# Fifty-fifty guesses: mutating an antibody against the zinc uptake regulation protein

The target is the zinc uptake regulation protein: MTTAPLGGSNTAPVRGRSTRQRAAVAAALDEVDEFRSAQELHDMLKHRGDSVGLTTVYRTLQSLADAGEVDVLRTSDGESVYRRCSSGDHHHHLVCRVCGKAVEVEGPAVEKWAESIASQHGYVNVAHTVEIFGTCESCAASPAP

The starting binder is an antibody Fv: VH: QVQLQESGPGLVKPSETLSLTCTVSGFSLRNSLIHWVRQAPGKGLEWLGVINARGNASYNTPFTSRLTISVDTSKNQFSLKLSSVTAADTAVYYCARSVYGYFDHWGQGTLVTVSS VL: EIVLTQSPDFQSVTPKEKVTITCRASQSVSRYLHWYQQKPDQSPKLLIKHASTLQSGIPSRFSGSGSGTDFTLTINSLEAEDAATYYCQQTDDGLLTFGQGTKLEIK

Co-folded model of the target and the binder:
């Protein structure tokens, strides 16, 4: 029977520095609902007084992406932007190119279309990504130059 | 075709400011960090600092008062300025790229000699 | 500051032999330890990343192992072209550091 005392120290192994740094980056991602660049995330951590270095932030974001814990998109400028996954399933995004606001969308018709095209050309083991970029309503009403 | 190329004067007088430029191409600046590393003749590698494309920089502790790293993204250029140099600052200076912590590409290096 | 200490500082080696270089960190760096090769008058070149992952284009005779504080670079069948200085580097801490280097020469 599980009998560990509530709130007490347990004999569990002490976690290392990289685990704490990973948690700090993940927490910064949890604070926002928008895609953010590694640069923006580093700025957020710096303003909170966290001492997580530049190289740590970039390394950690790649690690989180490789583990499937964050969604990664590439902007038209070639910049990678990150957000915590809100669901474990395959998703597409509608992204504002001005503010980075994103809406997750599911598109069975897009899935069927992708499978059909691959089959028509004899491809197997296919993967795809579909991202839709535009300008959200609020940004269109008052666009920055 | 990731490329990094250091440039600058090879000779600097003591007490003056050493200024170097790293010109880069073949990759997204916004996804990468640029590091500066130096190597005194016959010695090992010494990390100086790092910068991102927004101009946020971090410096190795001994250099925080003398070292400035900056970026001009319109020119694909990163710059290093080291003030108040002495003979101890004579070294080959490298710029290097990282994305995931490790340095996957290095410039060819440029020798800077500090001599009276 | 995390200090990386390599052993040996210098080794004269015979082709085809197995060579082992160690790197000890003054505190744990998890797996964020990388290895570079530097030939005379050249820039360093990445060999091994994250303790054990071989960089693309590097011959399979090179391998790395370890985690935490103790790391090893192995060259299983030394080639003449492997004469160089080898450096370990940690990127777990925000103050990046290199080991002092290990110079390999051919007998």
């Amino acid at each position: 029977m599980t009998t560990a005392p509530l709130g007490g120290s347990n004999t569990a192994p002490v976690r290392g520095r990289s685990t704490r740094q990973r948690a700090a980056v993940a927490a910064a991602l949890d604070e926002v609902d928008e895609f953010r660049s590694a640069q923006e995330l580093h700025d957020m951590l710096k303003h909170r007084g966290d001492s997580v270095g530049l190289t740590t932030v970039y390394r950690t974001l790649q690690s989180l992406a490789d583990a499937g814990e964050v969604d990664v998109l590439r902007t038209s400028d070639g910049e990678s932007v990150y957000r915590r996954c809100s669901s474990g399933d395959h998703h597409h995004h509608l992204v504002c190119r001005v503010c980075g606001k994103a809406v997750e969308v599911e598109g069975p018709a897009v899935e069927k279309w992708a499978e059909s095209i691959a089959s028509q050309h004899g491809y197997v083991n296919v993967a795809h990504t579909v991202e839709i970029f535009g300008t959200c309503e609020s940004c269109a009403a008052s666009p920055a130059p | 075709q990731v490329q990094l190329q250091e440039s600058g004067p090879g000779l600097v007088k003591p007490s003056e400011t050493l200024s170097l430029t790293c010109t880069v191409s073949g990759f997204s600046l916004r996804n990468s960090l640029i590091h500066w590393v130096r190597q005194a003749p016959g010695k090992g590698l010494e990390w100086l600092g790092v910068i991102n494309a927004r101009g946020n920089a971090s410096y190795n502790t001994p250099f925080t008062s003398r070292l400035t790293i900056s970026v001009d993204t319109s020119k694909n250029q990163f710059s290093l300025k080291l003030s108040s140099v002495t003979a101890a600052d004579t070294a080959v200076y490298y710029c290097a790229r990282s994305v995931y912590g490790y340095f996957d590409h290095w410039g060819q290096g440029t020798l800077v000699t500090v001599s009276s | 500051e995390i200090v990386l200490t390599q052993s040996p500082d210098f080794q004269s080696v015979t082709p085809k032999e197995k060579v082992t270089i160690t790197c000890r960190a003054s505190q744990s760096v998890s797996r964020y330890l990388h290895w570079y090769q530097q030939k005379p008058d050249q820039s360093p070149k990445l060999l091994i990343k994250h303790a054990s992952t071989l960089q693309s284009g590097i011959p399979s005779r090179f391998s790395g192992s370890g985690s935490g504080t103790d790391f090893t670079l192995t060259i299983n069948s030394l080639e003449a072209e492997d004469a160089a200085t080898y450096y370990c580097q940690q990127t777990d801490d925000g103050l990046l550091t290199f080991g002092q280097g290990t110079k390999l020469e051919i007998k």

In the starting model, the heavy chain covers a largely nonpolar patch formed by target L54, T55 and Y58. It also reaches the polar target residues Q39, E40 and D43 and the strand at G78 to S80. The light chain faces the target's positively charged R17 and R59. Numbering runs sequentially along each chain, with no antibody scheme, and binder residues are marked heavy or light.

Every structure here, and every gain, loss or tie, is computed rather than measured. Each variant is built on the best design so far, the incumbent, and compared with it.

## Heavy L33->G

Does heavy L33->G make this binder stickier? No, it is predicted to be less sticky. In CDR-H1, the leucine rests against target L54, T55 and Y58. With glycine, the binder cannot be placed reliably, probably because the patch loses its nonpolar cover. The leucine stays.

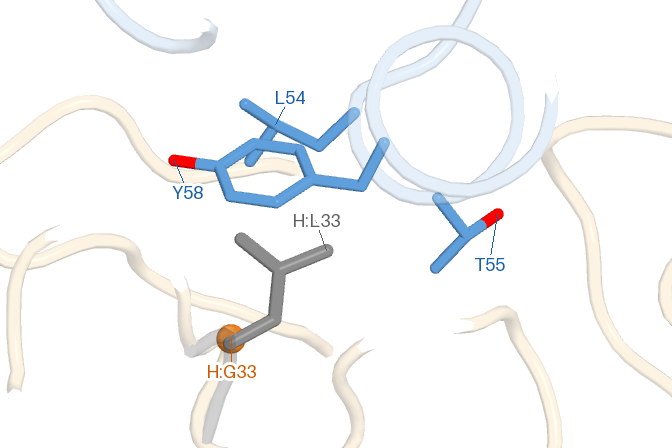
Heavy L33->G laid onto the earlier pose, with the old side chain gray, the new residue orange and target L54, T55 and Y58 blue. The close-ups each come from a single predicted structure, whose polar contacts are dashed; the discussion ignores those that don't recur across predictions.

## Heavy R30->S + heavy A53->P + light G94->D

Any binding penalty from heavy R30->S + heavy A53->P + light G94->D? None; the prediction is a bonus, and all three enter the incumbent.

Heavy S30 touches target E79 as the arginine did, and heavy P53 sits more fully against target Q39. In CDR-L3, light G94 only grazed target T56, whereas the aspartate hydrogen-bonds to that side chain and to the backbone of target G53, T55 and T56. A carboxylate suits the exposed backbone amides at the start of a helix, though this variant cannot divide the credit.

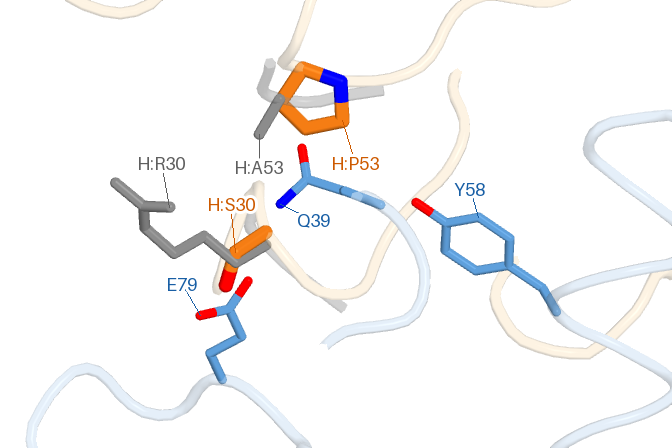
Heavy R30->S + heavy A53->P, with target Q39, Y58 and E79.

## Heavy L33->V + heavy R54->Y + light T91->W

Does heavy L33->V + heavy R54->Y + light T91->W compromise binding? Yes, severely in the prediction, so the incumbent stands.

Heavy L33 lies against target L54 and Y58, heavy R54 forms salt bridges with target E40 and D43, and the backbone of light T91 hydrogen-bonds to target R59. The variant yields no trustworthy complex. Lost charge pairing, thinner packing or crowding by tryptophan could each contribute.

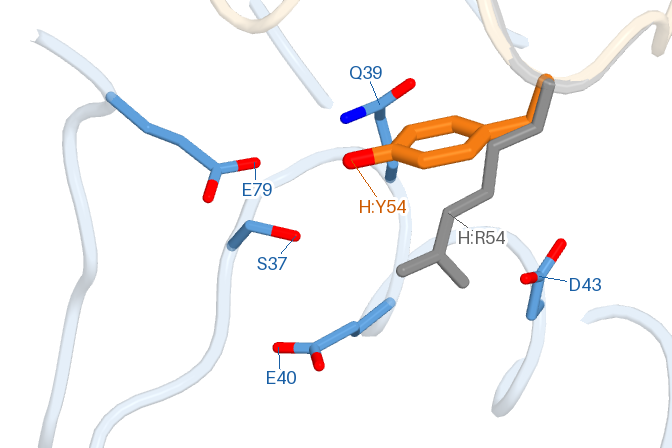
Heavy R54->Y laid onto the earlier pose, near target Q39, E40 and D43.

## Light D94->Y

Imagine the incumbent with only light D94->Y. How would its affinity compare? It is predicted to be far lower. The aspartate bonds to the target around G53, T55 and T56, while the tyrosine version finds no dependable placement. A bulky, neutral ring probably cannot replace a compact carboxylate there, and light D94 is kept.

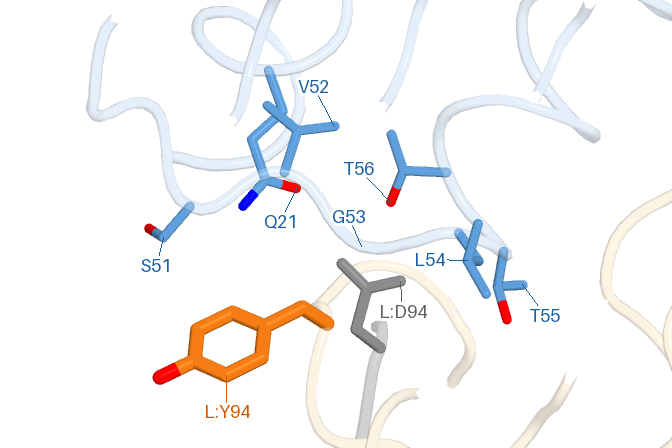
Light D94->Y, with target G53, T55 and T56.

## Light L96->D

Could light L96->D cost the binder some grip? Yes, the modelled grip loosens. This CDR-L3 leucine leans on target T55, but aspartate makes no lasting contact. Light D94 also loses its bonds to the backbone of target T55 and T56, although light D92 gains a salt bridge with target R59. The spot seems to prefer a nonpolar side chain, and leucine remains.

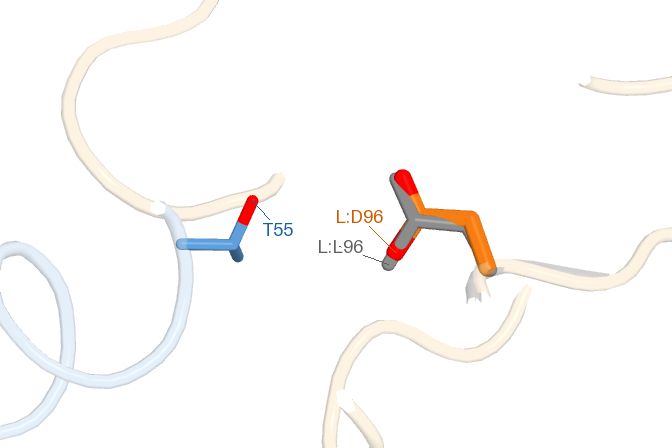
Light L96->D, with target T55.

## Light Y32->H

Does light Y32->H make the binder stickier? No, it is computed to be about equally sticky. At this CDR-L1 position, either ring lies against target R59, which may explain the tie. The incumbent keeps its tyrosine.

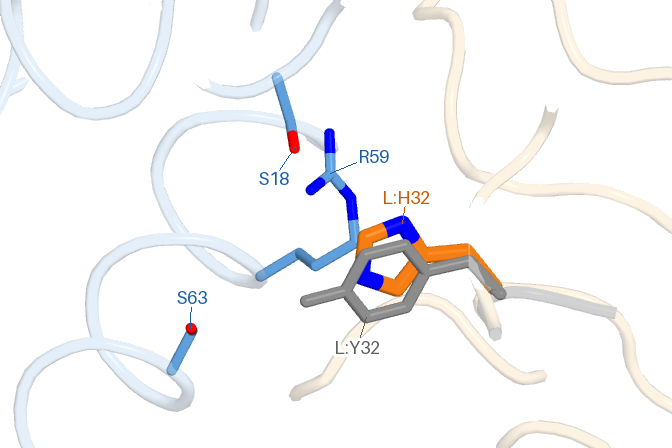
Light Y32->H, with target S18, R59 and S63.

## Heavy P53->A

Any penalty from heavy P53->A? None; it is a predicted bonus, and the starting alanine returns to the incumbent.

Alanine only brushes target Q39, where proline made fuller contact, and the backbone of light D92 gains a hydrogen bond to target R17. The local contacts do not explain the gain. It does suggest that the earlier triple mutation succeeded despite its proline.

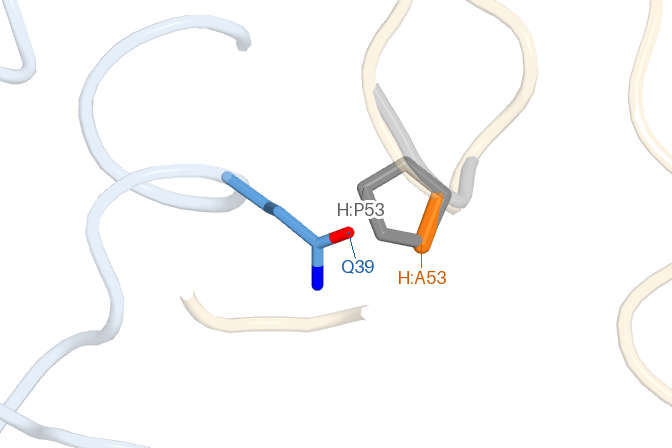
Heavy P53->A beside target Q39, with the old binder laid onto the new pose.

## Heavy Y59->I

Does heavy Y59->I compromise binding? No, the prediction matches the incumbent. Neither side chain at this CDR-H2 position keeps in contact with the target, so there is presumably little to gain or lose. The mutation is not retained.

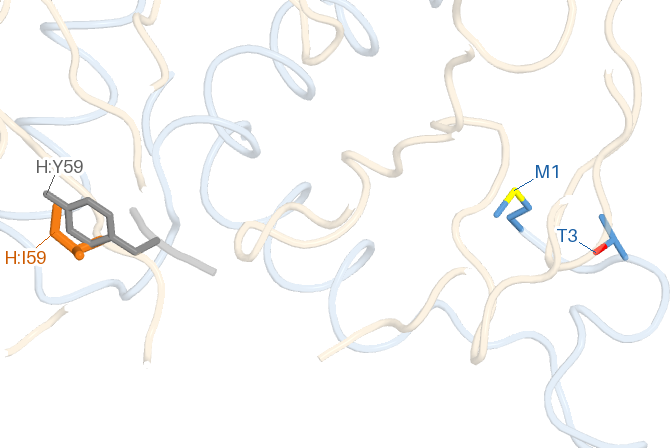
Heavy Y59->I, with target M1 and T3.

## Heavy V50->M + heavy A53->L + heavy R54->Y

Picture CDR-H2 carrying heavy V50->M + heavy A53->L + heavy R54->Y. How would affinity compare? The estimate is far lower, and none is kept.

Heavy V50 and A53 skim target L54 and Q39 respectively, while heavy R54 pairs with target D43. The variant has no reliable bound structure. Larger side chains may crowd the surface, and tyrosine cannot form a salt bridge. Both variants containing heavy R54->Y fare very poorly, but neither isolates it.

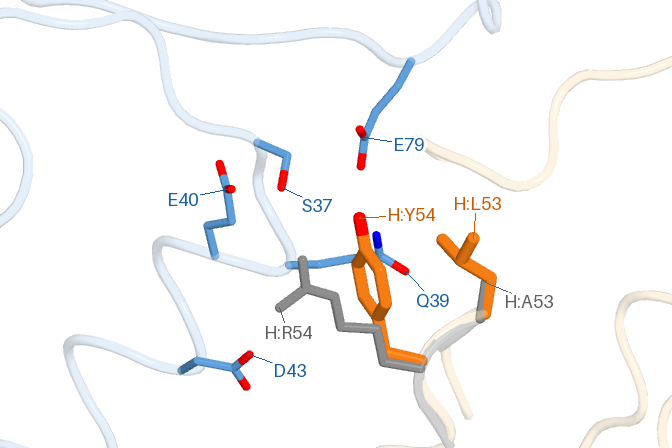
Heavy R54->Y + heavy A53->L laid onto the earlier pose, near target Q39, E40 and D43.

## Light Y32->Q

Could light Y32->Q loosen the grip? No, the expected grip stays about as before. Glutamine rests against target R59 as tyrosine does, though the backbone of light D92 loses its bond to target R17. An aromatic ring appears optional here. With no gain, tyrosine stays.

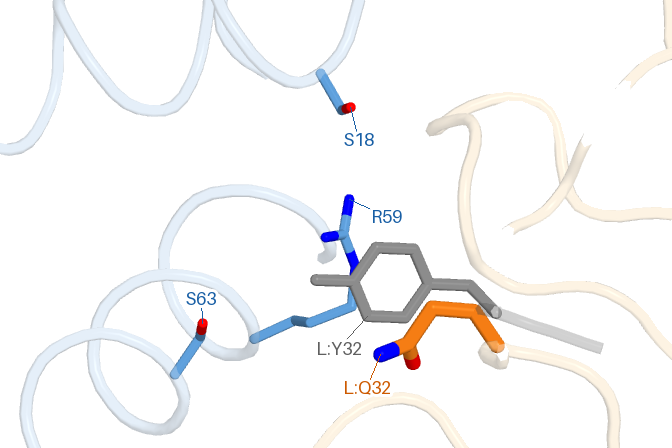
Light Y32->Q, with target S18, R59 and S63.

## Heavy S58->D

Does heavy S58->D make the binder stickier? Yes, it is predicted to be stickier, and the variant becomes the incumbent.

The CDR-H2 serine has no persistent target contact. Aspartate reaches target L54 and hydrogen-bonds to its backbone, at the same helix start that light D94 engages. This apparently outweighs losses elsewhere, including the bond from light D94 to the backbone of target T55.

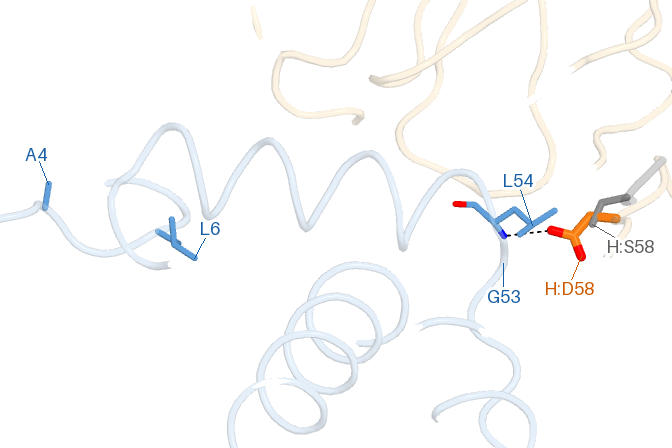
Heavy S58->D, with target A4, L6, G53 and L54.

## Light Q27->H + light S28->A + light D94->L

Any penalty from light Q27->H + light S28->A + light D94->L? Yes, a computed penalty, so the incumbent holds.

Light positions 27 and 28 have little or no target contact before or after. Leucine at light 94 gives up the aspartate's hydrogen bonds and merely grazes target S51 and G53. That is a plausible cause, although the mutations are not separated.

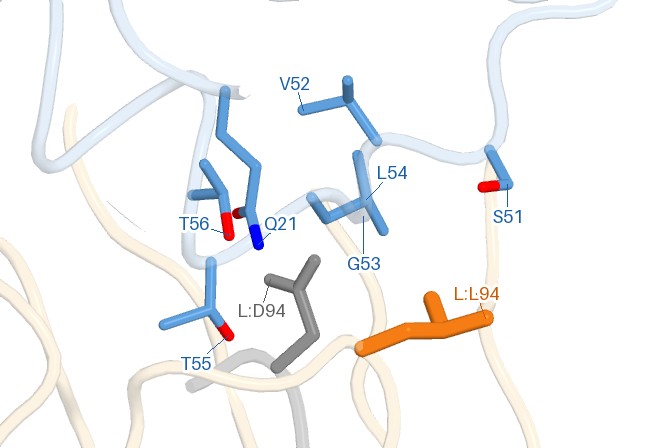
Light D94->L, with target S51, G53 and T56.

## Heavy V99->L + light D94->L + light L96->Y

Does heavy V99->L + light D94->L + light L96->Y compromise binding? Yes, predicted binding falls sharply, and the variant is dropped.

Heavy 99, in CDR-H3, stays in faint contact with target Y58, and light Y96 still meets target T55. Light L94 bonds to target T55 through its own backbone, but the aspartate's bonds are gone, and heavy D58 no longer nestles against target L54. Together, the mutations may disturb the fit around the helix start.

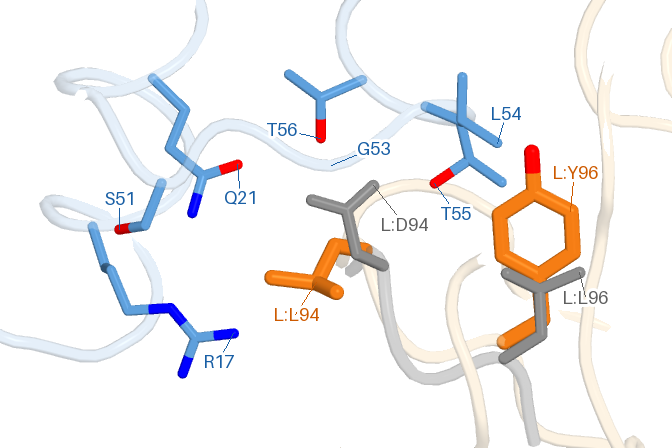
Light D94->L + light L96->Y, with target G53, L54, T55 and T56.

## Light S28->I

Suppose the only change is light S28->I. How would affinity compare? It is predicted to be roughly unchanged. Isoleucine reaches target V14, where the CDR-L1 serine had no stable partner, but this peripheral contact seems to add little. Serine is kept.

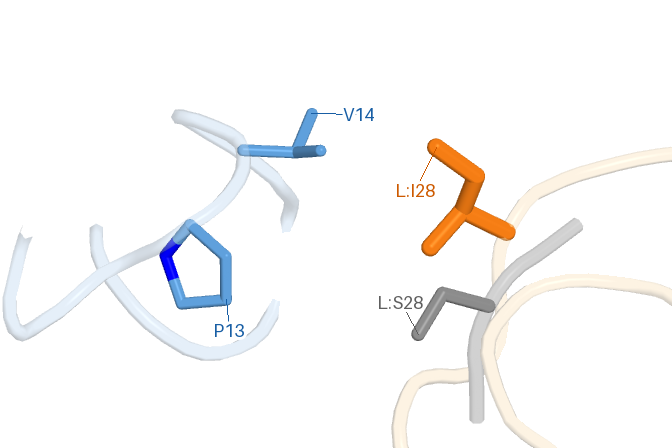
Light S28->I, with target P13 and V14.

## Heavy V50->F

Could heavy V50->F cost some grip? Yes, the modelled grip loosens greatly. Valine fits against target L54, and with phenylalanine no convincing complex emerges. Both are nonpolar, so the likely problem is size. Valine stays.

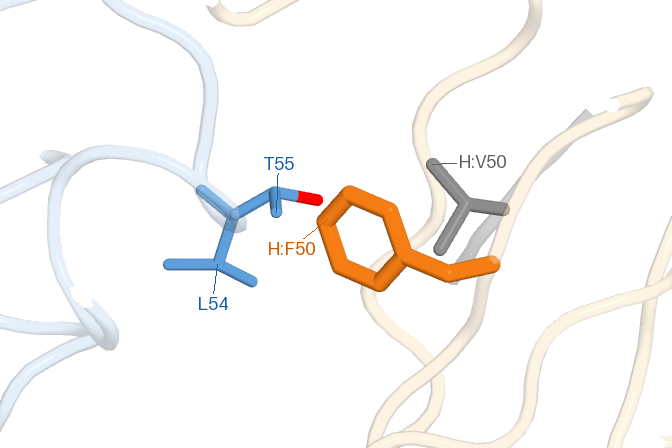
Heavy V50->F laid onto the earlier pose, with target L54 and T55.

## Heavy R30->S + heavy S58->D + light G94->D

The best design overall differs from the start by these three mutations: VH: QVQLQESGPGLVKPSETLSLTCTVSGFSLSNSLIHWVRQAPGKGLEWLGVINARGNADYNTPFTSRLTISVDTSKNQFSLKLSSVTAADTAVYYCARSVYGYFDHWGQGTLVTVSS VL: EIVLTQSPDFQSVTPKEKVTITCRASQSVSRYLHWYQQKPDQSPKLLIKHASTLQSGIPSRFSGSGSGTDFTLTINSLEAEDAATYYCQQTDDDLLTFGQGTKLEIK

Its predicted binding is far better than the start's, with moderate confidence in the modelled interface.

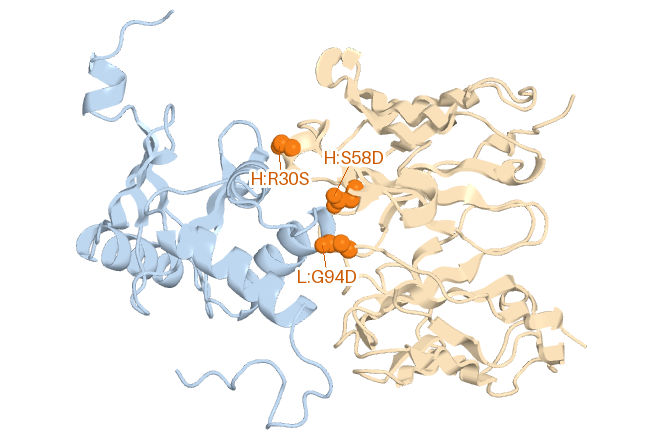
The final complex, with the target pale blue, the binder pale orange and the side chains that differ from the start as orange spheres.

## What this target wants

The predictions favor aspartates at light 94 and heavy 58, where they can hydrogen-bond to the target backbone around G53 to T56. Beside them, they favor moderately sized nonpolar side chains: heavy L33, heavy V50 and light L96 against target L54, T55 and Y58.

The favored design also pairs heavy R54 with target D43 and light D93 with target R17, while heavy N31 and N56 supply hydrogen bonds, though none of these is tested alone. Light 28, light 32 and heavy 59 tolerate the replacements tried.

The predictions argue against glycine at heavy 33, a large ring at heavy 50, proline at heavy 53, a negative charge at light 96, and trading the light 94 carboxylate for a bulky, neutral side chain.